# Nanobody variants against a Paracoccus aldolase

The target was a protein from Paracoccus annotated as 2,4-dihydroxyhept-2-ene-1,7-dioic acid aldolase, and the sequence used may cover only one domain. Its site combined a patch of β-strands with neighbouring loops and a helical stretch. The binder was a 121-residue nanobody. All structures and binding effects described here were computed, and none was measured.

Target sequence: MARPFAGGSGMRLSAHLPTTRPVPIMTTAARHFAHKVAVEQDEGSARIAFPGGTGVMTADAAGLALMIEAESAEAAERVRQVFEGHLLRFAHRESPKPLVWTEIQPAPPL

Starting nanobody: QVQLQESGGGLVQPGGSLRLSCAASGRTSGAISVSWFRQAPGKEREFVAVAHWDLRITFYADSVQGRFTVSRDDAKNTVYLQMNSLKPEDTAVYYCAIRVALGLGNSYVYWGQGTQVTVSS

The two are predicted to dock like this:
């Protein structure tokens, strides 16, 4: 049973998708997921509210910086499969390799 | 239309710390992100870190995770890379870069000139 994602320990994963077209790929992904879930976006970032977790994209100088924040390791893996799968498909012209995801520490308290 | 000036590089012993600065001038409205890259002699330029312009999200290369931190001083329009626990493998010229949105999916990247960091006994 999934708990509300509020203040509990969760899992954070990060990865980097190299691409010469980070903003178009991010925009395509954000619009795709907006048909099913809540998406917040601006010209250079997007936040996707997947079941059990959040996927975040930020366009940088060489691609997309990616982050997943999820309520559990199991939820993080489900989000990763969907999030990565779609991004790699949208970036197919560049023949991207599978992403390397690293578990990172939670952000420090504000 | 954006100019970047890195500073703060130098020679430091292993285990030491340095803070790099990236001062931005010109039009930074629409700034998306600031990135740090580095290039060691004989190697290709590699990703080090990126932060949202508003610092909501930061991401680091695995080799620097936990040792490097990005921050920003809005009043000085300057981004910092705090580098702790430095290793000889961190020796490189460090570059900052800013991506700026121009609307409708268009954006540009501006690069700085680089600052040398040398970690040696």
């Amino acid at each position: 049973m999934a708990r509300p994602f509020a203040g509990g320990s969760g899992m954070r994963l990060s990865a980097h998708l190299p691409t010469t077209r980070p903003v178009p790929i991010m925009t395509t992904a954000a619009r795709h997921f907006a048909h099913k879930v809540a998406v917040e976006q601006d010209e250079g970032s997007a936040r996707i509210a997947f079941p059990g977790g959040t996927g975040v994209m930020t366009a940088d100088a060489a691609g997309l910086a990616l982050m997943i924040e999820a309520e559990s390791a199991e939820a993080a893996e489900r989000v990763r499969q969907v999030f990565e799968g779609h991004l790699l498909r949208f970036a197919h012209r560049e023949s991207p390799k599978p992403l390397v995801w690293t578990e990172i520490q939670p952000a420090p308290p504000l | 239309q954006v100019q970047l000036q890195e500073s703060g590089g130098g020679l430091v012993q292993p285990g030491g710390s340095l803070r790099l600065s990236c001062a931005a001038s010109g039009r930074t409205s629409g700034a998306i992100s600031v990135s740090w890259f580095r290039q060691a002699p004989g190697k290709e330029r590699e990703f080090v870190a990126v932060a949202h312009w508003d610092l909501r999200i930061t991401f680091y290369a695995d080799s620097v995770q936990g040792r490097f931190t990005v921050s920003r001083d809005d009043a000085k329009n300057t981004v910092y890379l705090q580098m702790n626990s430095l290793k000889p493998e961190d020796t490189a010229v460090y570059y900052c870069a800013i991506r700026v949105a121009l609307g409708l999916g268009n954006s540009y990247v501006y690069w700085g000139q680089g600052t040398q960091v040398t970690v040696s006994s």

Residues are numbered sequentially along each chain, without an antibody numbering scheme. Target residues are labelled as such, and all others belong to the binder. Each variant was built on the best design up to that point, called the current lead, and compared with it.

## The CDRs around the target's D60 loop

Next to the starting design, the H52Y/L102I variant was predicted to bind the target less well. H52 in CDR2 had rested against target T58, while L102 in CDR3 only grazed target E43. The variant could not be placed on the target with confidence. Tyrosine may have been too large for the histidine's space, although the two mutations were not separated.

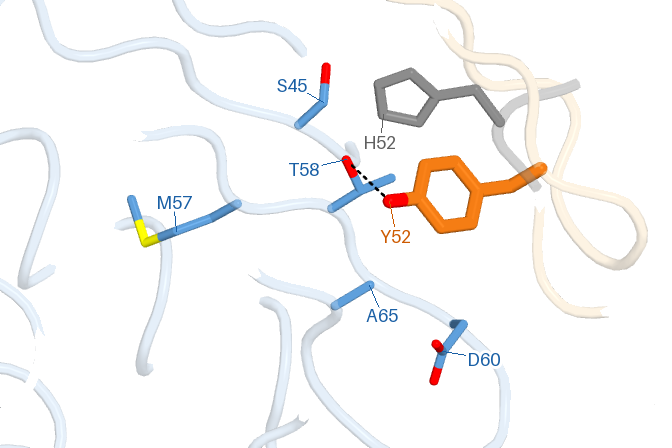
H52Y near target T58, D60 and A65, with the old side chain in gray, the new one in orange and target residues in blue. These views use one predicted model apiece and draw its polar contacts as dashes; only those that persist from model to model count as bonds in the text.

The binder bearing L104V/S107E was expected to engage the target less tightly than the current lead. Both CDR3 positions had been peripheral, with L104 brushing target E43 and S107 brushing target V23. No reliable pose emerged. An added carboxylate could be unwelcome near an acidic surface, but such faint contacts explained little.

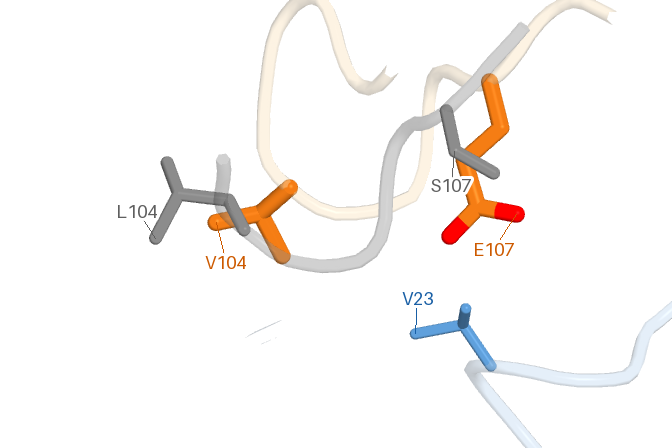
S107E and L104V, shown with target V23.

The binder bearing S35I underperformed the current lead in the prediction. S35 in CDR1 had made a hydrogen bond to the backbone of target A61, and with isoleucine the model found no dependable pose. Isoleucine lacks the hydroxyl and adds branched bulk, which suggested that there was little room against this target loop.

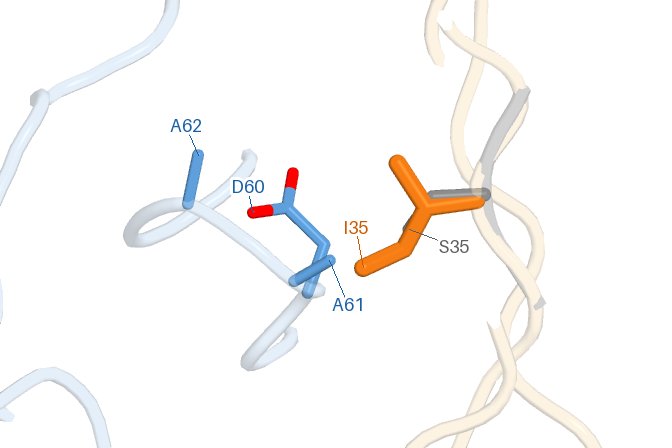
S35I laid onto the earlier design's pose, beside target D60, A61 and A62.

Predicted affinity for I57L/A101G/Y108R/V109E was greatly improved, and this variant became the current lead. In CDR2, I57 had packed against target V56, whereas L57 lay against target S14. In CDR3, glycine reduced the contact of position 101 with target E43 to a graze. Position 108 made no lasting contact before or after, and position 109 stayed against target A61. Glycine may have let CDR3 settle differently, but no single mutation could be credited.

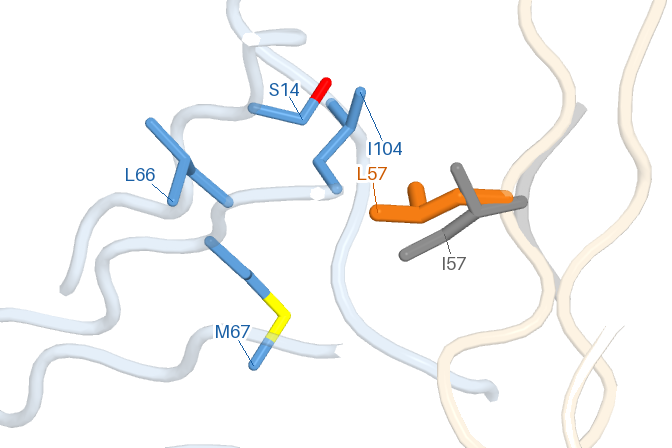
I57L with the old binder laid onto the new pose, near target S14, L66, M67 and I104.

The binder carrying R99L/E109V fell far short of the current lead in modelled binding. In CDR3, R99 had lain against target A59. Leucine touched both target A59 and D60, and position 109 remained on target A61. The pose shifted, however: F47, V50 and F59 gained contacts with target H16, T58 and V56, respectively, while S33 left target D60, F47 left target A62 and H52 left target T58. Arginine's length and charge may have helped position the binder beside the acidic loop.

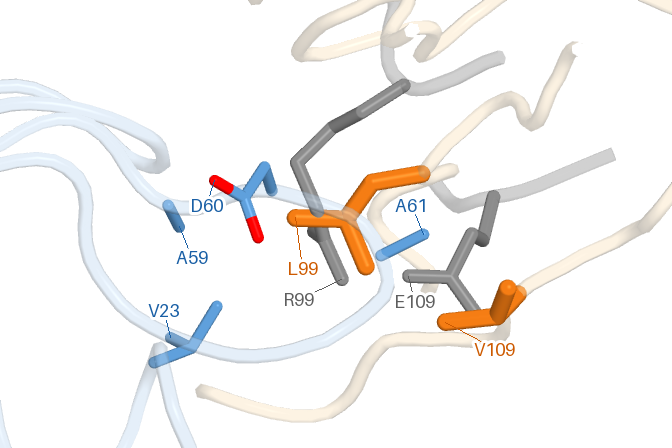
R99L and E109V among target V23, A59, D60 and A61.

## The rim and the strand face

With R56Q/S107M present, the binder's hold on the target was predicted to loosen sharply. R56 in CDR2 had grazed target P108, and glutamine made no steady contact. Methionine turned the faint touch between position 107 and target G44 into real packing, and L57 reached target I104. Meanwhile, S33 lost its hydrogen bond to the backbone of target A59 and its contact with target D60, and R99 moved from target A59 to D60. Extra packing at the rim apparently did not compensate for the other changes.

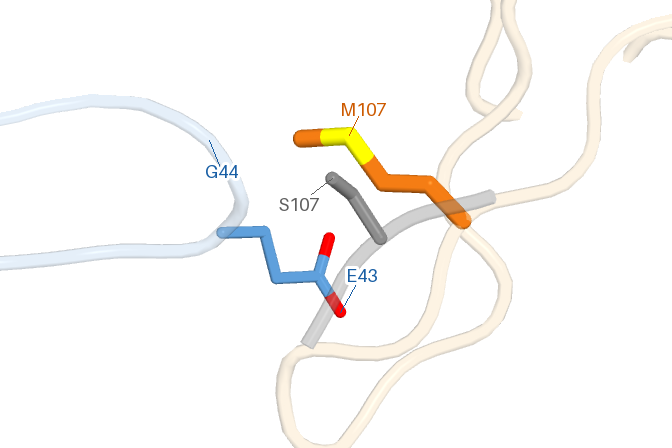
S107M beside target E43 and G44.

Relative to the current lead, the F59R/N106Y variant was computed to bind far worse. F59 in CDR2 had covered target S14, A15, H16 and A65, while N106 in CDR3 had scarcely reached target E43. The variant had no trustworthy pose. Replacing a broad aromatic contact with a flexible, charged side chain was the likelier cause, though N106Y could have contributed.

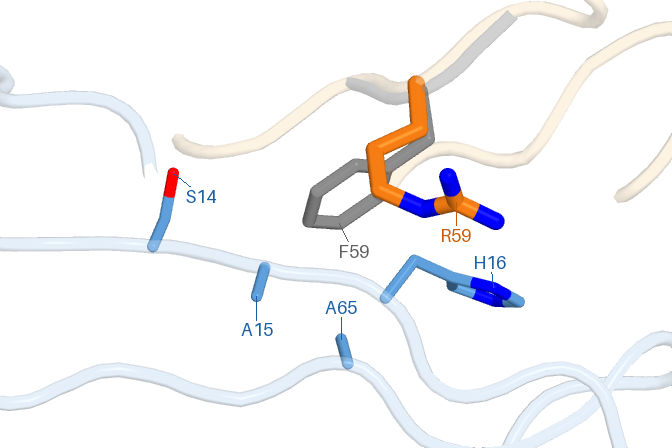
F59R laid onto the earlier design's pose, over target S14, A15, H16 and A65.

The binder bearing F59L alone was predicted to engage the target much less tightly than the current lead. Leucine kept the position hydrophobic, yet the model again failed to settle on a pose. The patch formed by target S14, A15, H16 and A65 therefore seemed to need more than hydrophobicity, probably the width and flat face of a ring.

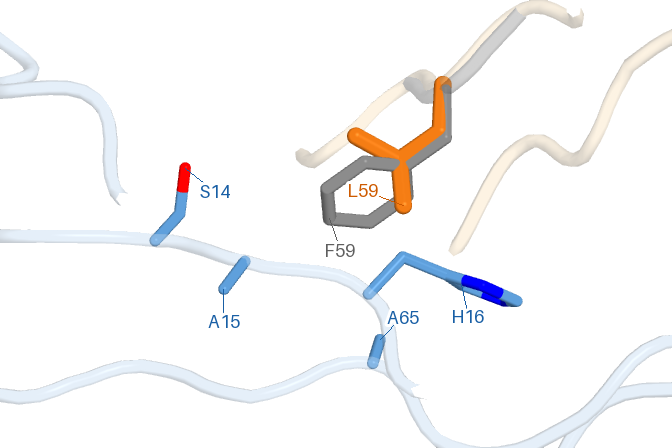
F59L laid onto the earlier design's pose, facing target S14, A15, H16 and A65.

## The edges of CDR1 and CDR2

The binder bearing I32T/E109V outperformed the current lead in the model and replaced it. I32 in CDR1 had brushed target E43, G44, T58 and A59, whereas the smaller threonine brushed only target T58. V109, restored from the start, still packed on target A61. R99 gained packing against target P22 and a hydrogen bond to the backbone of target D60, and L57 reached target I104. S33 gave up its contacts with target A59 and D60.

Valine plausibly suited the target's alanine, next to an aspartate, better than glutamate did. Because E109V appeared in this gain as well as in the loss with R99L, the earlier loss pointed more toward R99L.

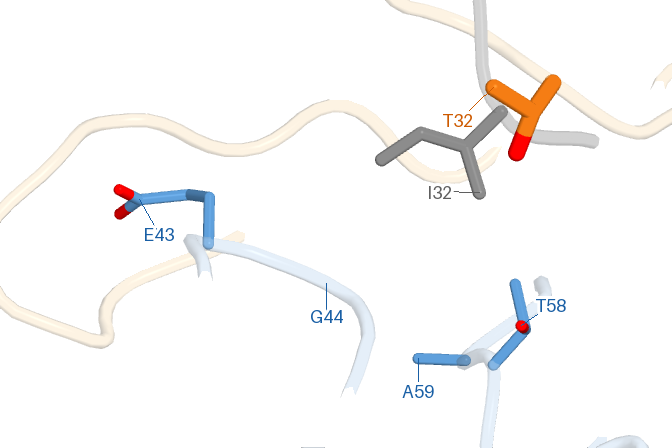
I32T near target E43, G44, T58 and A59.

Computed affinity for D54N was improved, and the mutation was carried into a new lead. Neither residue at this CDR2 position made a steady target contact, and the only contact change was that L55 left target T58. The contacts did not explain the gain. Removing a negative charge may have eased longer-range repulsion from acidic target residues.

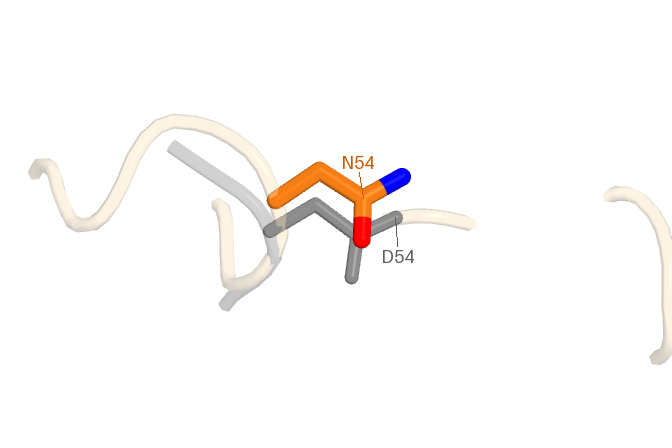
D54N, with no target residue close enough to be drawn.

The binder carrying N54R/R56G/R99P/N106S trailed the current lead in predicted binding. Positions 54, 56 and 106 had no persistent target contact in either design. R99 had packed against target P22, A59 and D60 and hydrogen-bonded to the backbone of the last. Proline, which cannot donate a hydrogen bond, kept only the packing on target D60.

V109 also left target A61. In exchange, L55 regained target T58, and L102 packed on target V23 and formed a backbone-to-backbone hydrogen bond with target G44. Losing the arginine was the most visible explanation, although it was not isolated.

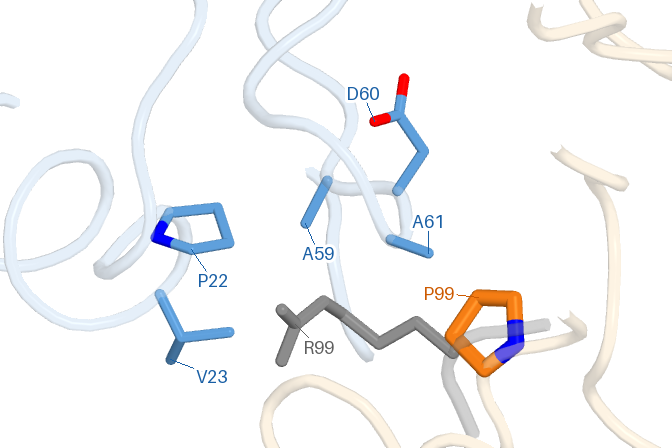
R99P among target P22, V23, A59, D60 and A61.

## The surface facing target T58 to A65

With T32I/V50A/A97P/G101D, the binder's modelled grip loosened greatly. V50 in CDR2 had packed against target D60, while T32, A97 and G101 had lightly touched target T58, A61 and E43, respectively. No convincing pose remained. Alanine could have left a gap, proline could have distorted the base of CDR3, and aspartate could have repelled target E43. The variant did not distinguish these possibilities.

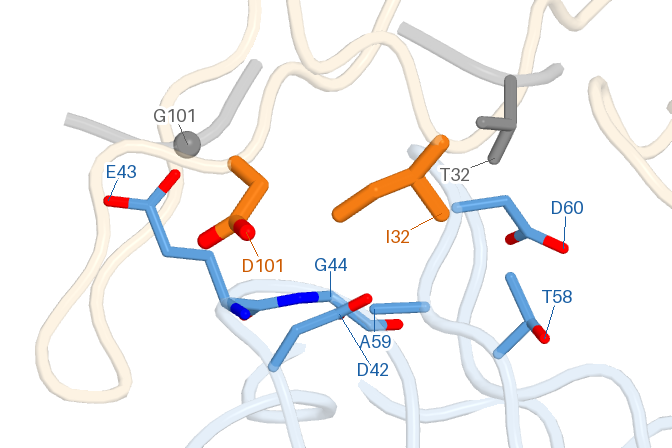
T32I and G101D laid onto the earlier design's pose, near target D42, E43, G44, T58, A59 and D60.

Compared with the current lead, the S33R/H52N variant was predicted to bind far more weakly. S33 had only skimmed target A59 and D60, but H52 had packed against target T58, D60 and A65 and formed a hydrogen bond with target D60. The model could not place the variant reliably. Asparagine can form hydrogen bonds but lacks the ring, and arginine may have crowded the serine's space. Together with the tyrosine variant, this suggested that histidine fitted position 52 well, though neither replacement was tested alone.

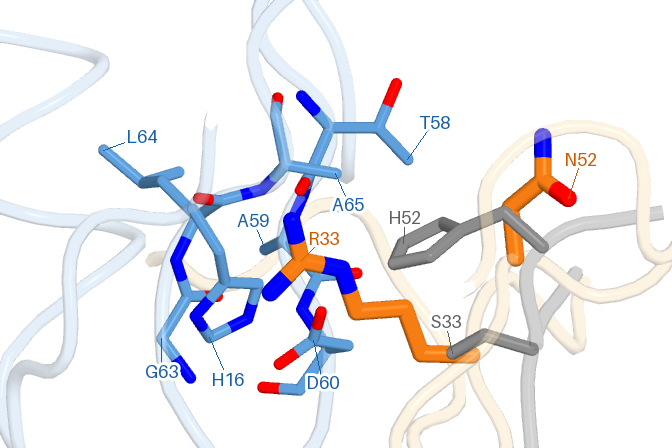
S33R and H52N laid onto the earlier design's pose, around target T58, A59, D60 and A65.

The binder bearing S35R/G103N was expected to engage the target far less tightly than the current lead. S35 had lain just within reach of target D60, A61 and A62, and the backbone of G103 in CDR3 had hydrogen-bonded to target E43. The resulting pose was uncertain. As with isoleucine, a larger residue at position 35 may not have fitted, even with a charge complementary to target D60. Asparagine may also have restricted a backbone shape that glycine allowed.

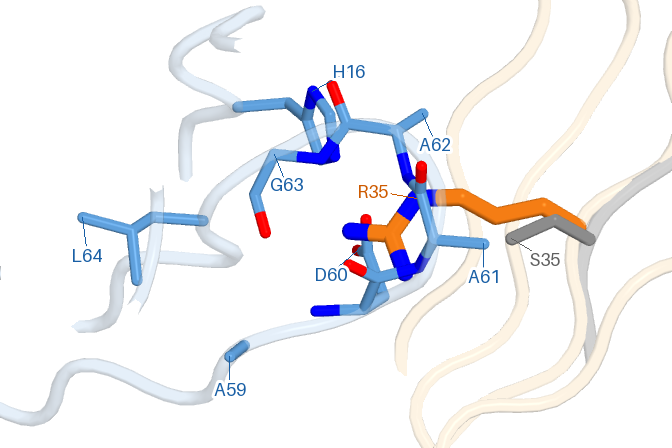
S35R laid onto the earlier design's pose, against the target stretch from A59 to L64 and near target H16.

## CDR2 across the strands and loop

The binder bearing L57I/I98T performed about like the current lead in the prediction, and the lead was kept. Isoleucine packed on target S14 as leucine had, while threonine at position 98 in CDR3 dropped a marginal contact with target A61. Position 57 thus appeared to accept either aliphatic shape, making I57L an unlikely sole source of the earlier large gain.

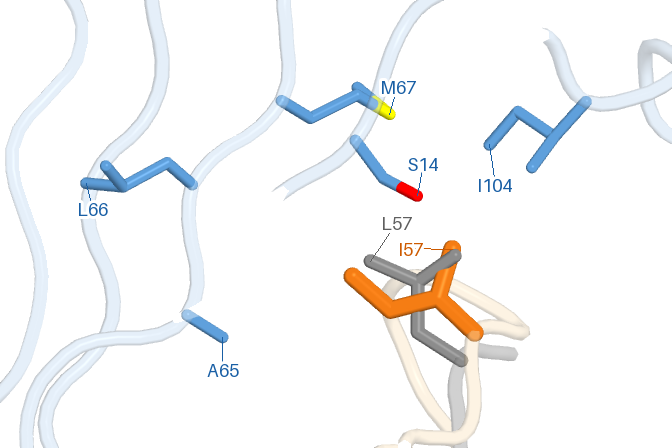
L57I near target S14, A65, L66, M67 and I104.

Predicted affinity for V50F was severely compromised. Valine had fitted against target D60, and phenylalanine left the binder without a credible pose. The ring was probably too large for this space. The variant containing V50A had also fared badly, which was consistent with a need for intermediate size but did not establish it.

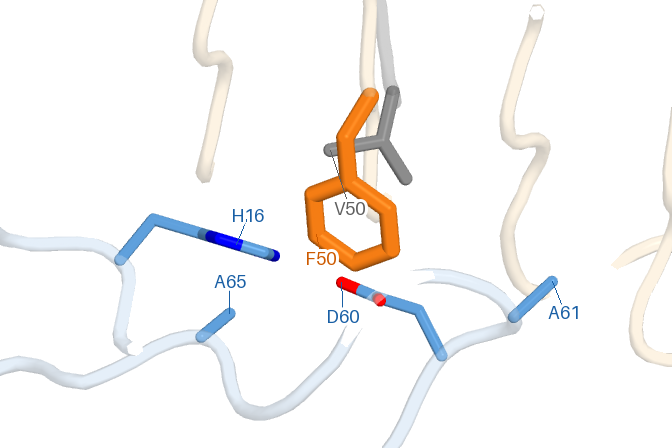
V50F laid onto the earlier design's pose, beside target H16, D60, A61 and A65.

The binder carrying L57Q/S107H fell below the current lead in computed binding. Glutamine exchanged leucine's packing on target S14 for a hydrogen bond and also lay against target I104. Position 107, which had grazed target V23, now grazed target E43 as well. V50 gained target H16, and L55 gained target T58. R99 formed a salt bridge with target E43 but lost both target P22 and its hydrogen bond to the backbone of target D60, and V109 left target A61. The new polar contacts seemed a poor trade for that hold on the loop.

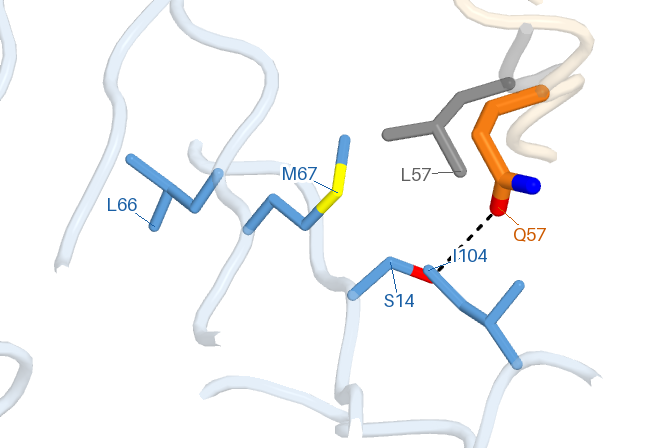
L57Q near target S14, L66, M67 and I104.

## The whole interface

The best design was the lead established by D54N, which differed from the start by I32T/D54N/I57L/A101G/Y108R. It was predicted to bind far better than the starting nanobody, and its interface was modelled with confidence.

Final nanobody: QVQLQESGGGLVQPGGSLRLSCAASGRTSGATSVSWFRQAPGKEREFVAVAHWNLRLTFYADSVQGRFTVSRDDAKNTVYLQMNSLKPEDTAVYYCAIRVGLGLGNSRVYWGQGTQVTVSS

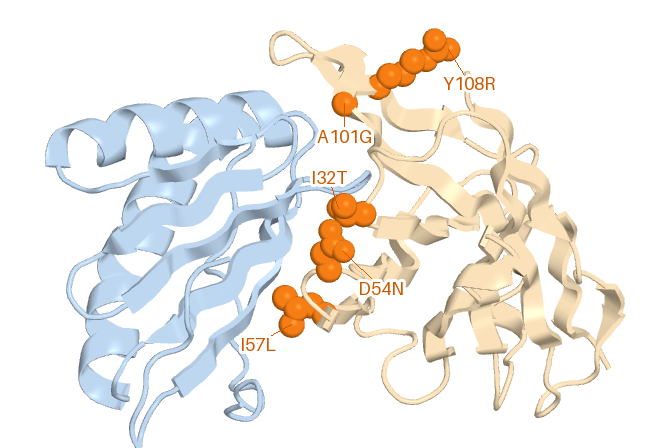
The final complex, with the target in pale blue, the binder in pale orange and side chains that differ from the start as orange spheres.

The predictions favored a binder that enclosed the target's D60–A62 loop and covered the adjacent strands. On the strands, they favored an aromatic F59 over target S14, A15, H16 and A65, with leucine or isoleucine at position 57 against target S14. Around target D60, they favored a compact hydrophobic V50, the ring and hydrogen bond of H52, and a long R99 reaching both the loop backbone and target P22. V109 and framework residues F37 and F47 supplied nonpolar cover for target A61 and A62, while the backbone of G103 bonded to target E43.

The clearest changes to avoid, each tested alone, were branched bulk at position 35, a large ring at position 50 and leucine in place of the ring at position 59. The predictions also favored asparagine over aspartate at position 54. Combined mutations gave weaker support for keeping H52 and R99, leaving positions 32, 33, 101 and 103 small, and avoiding added acidic residues near the interface. New contacts at the rim did not improve predicted binding in variants that also disturbed the hold on the target's central loop.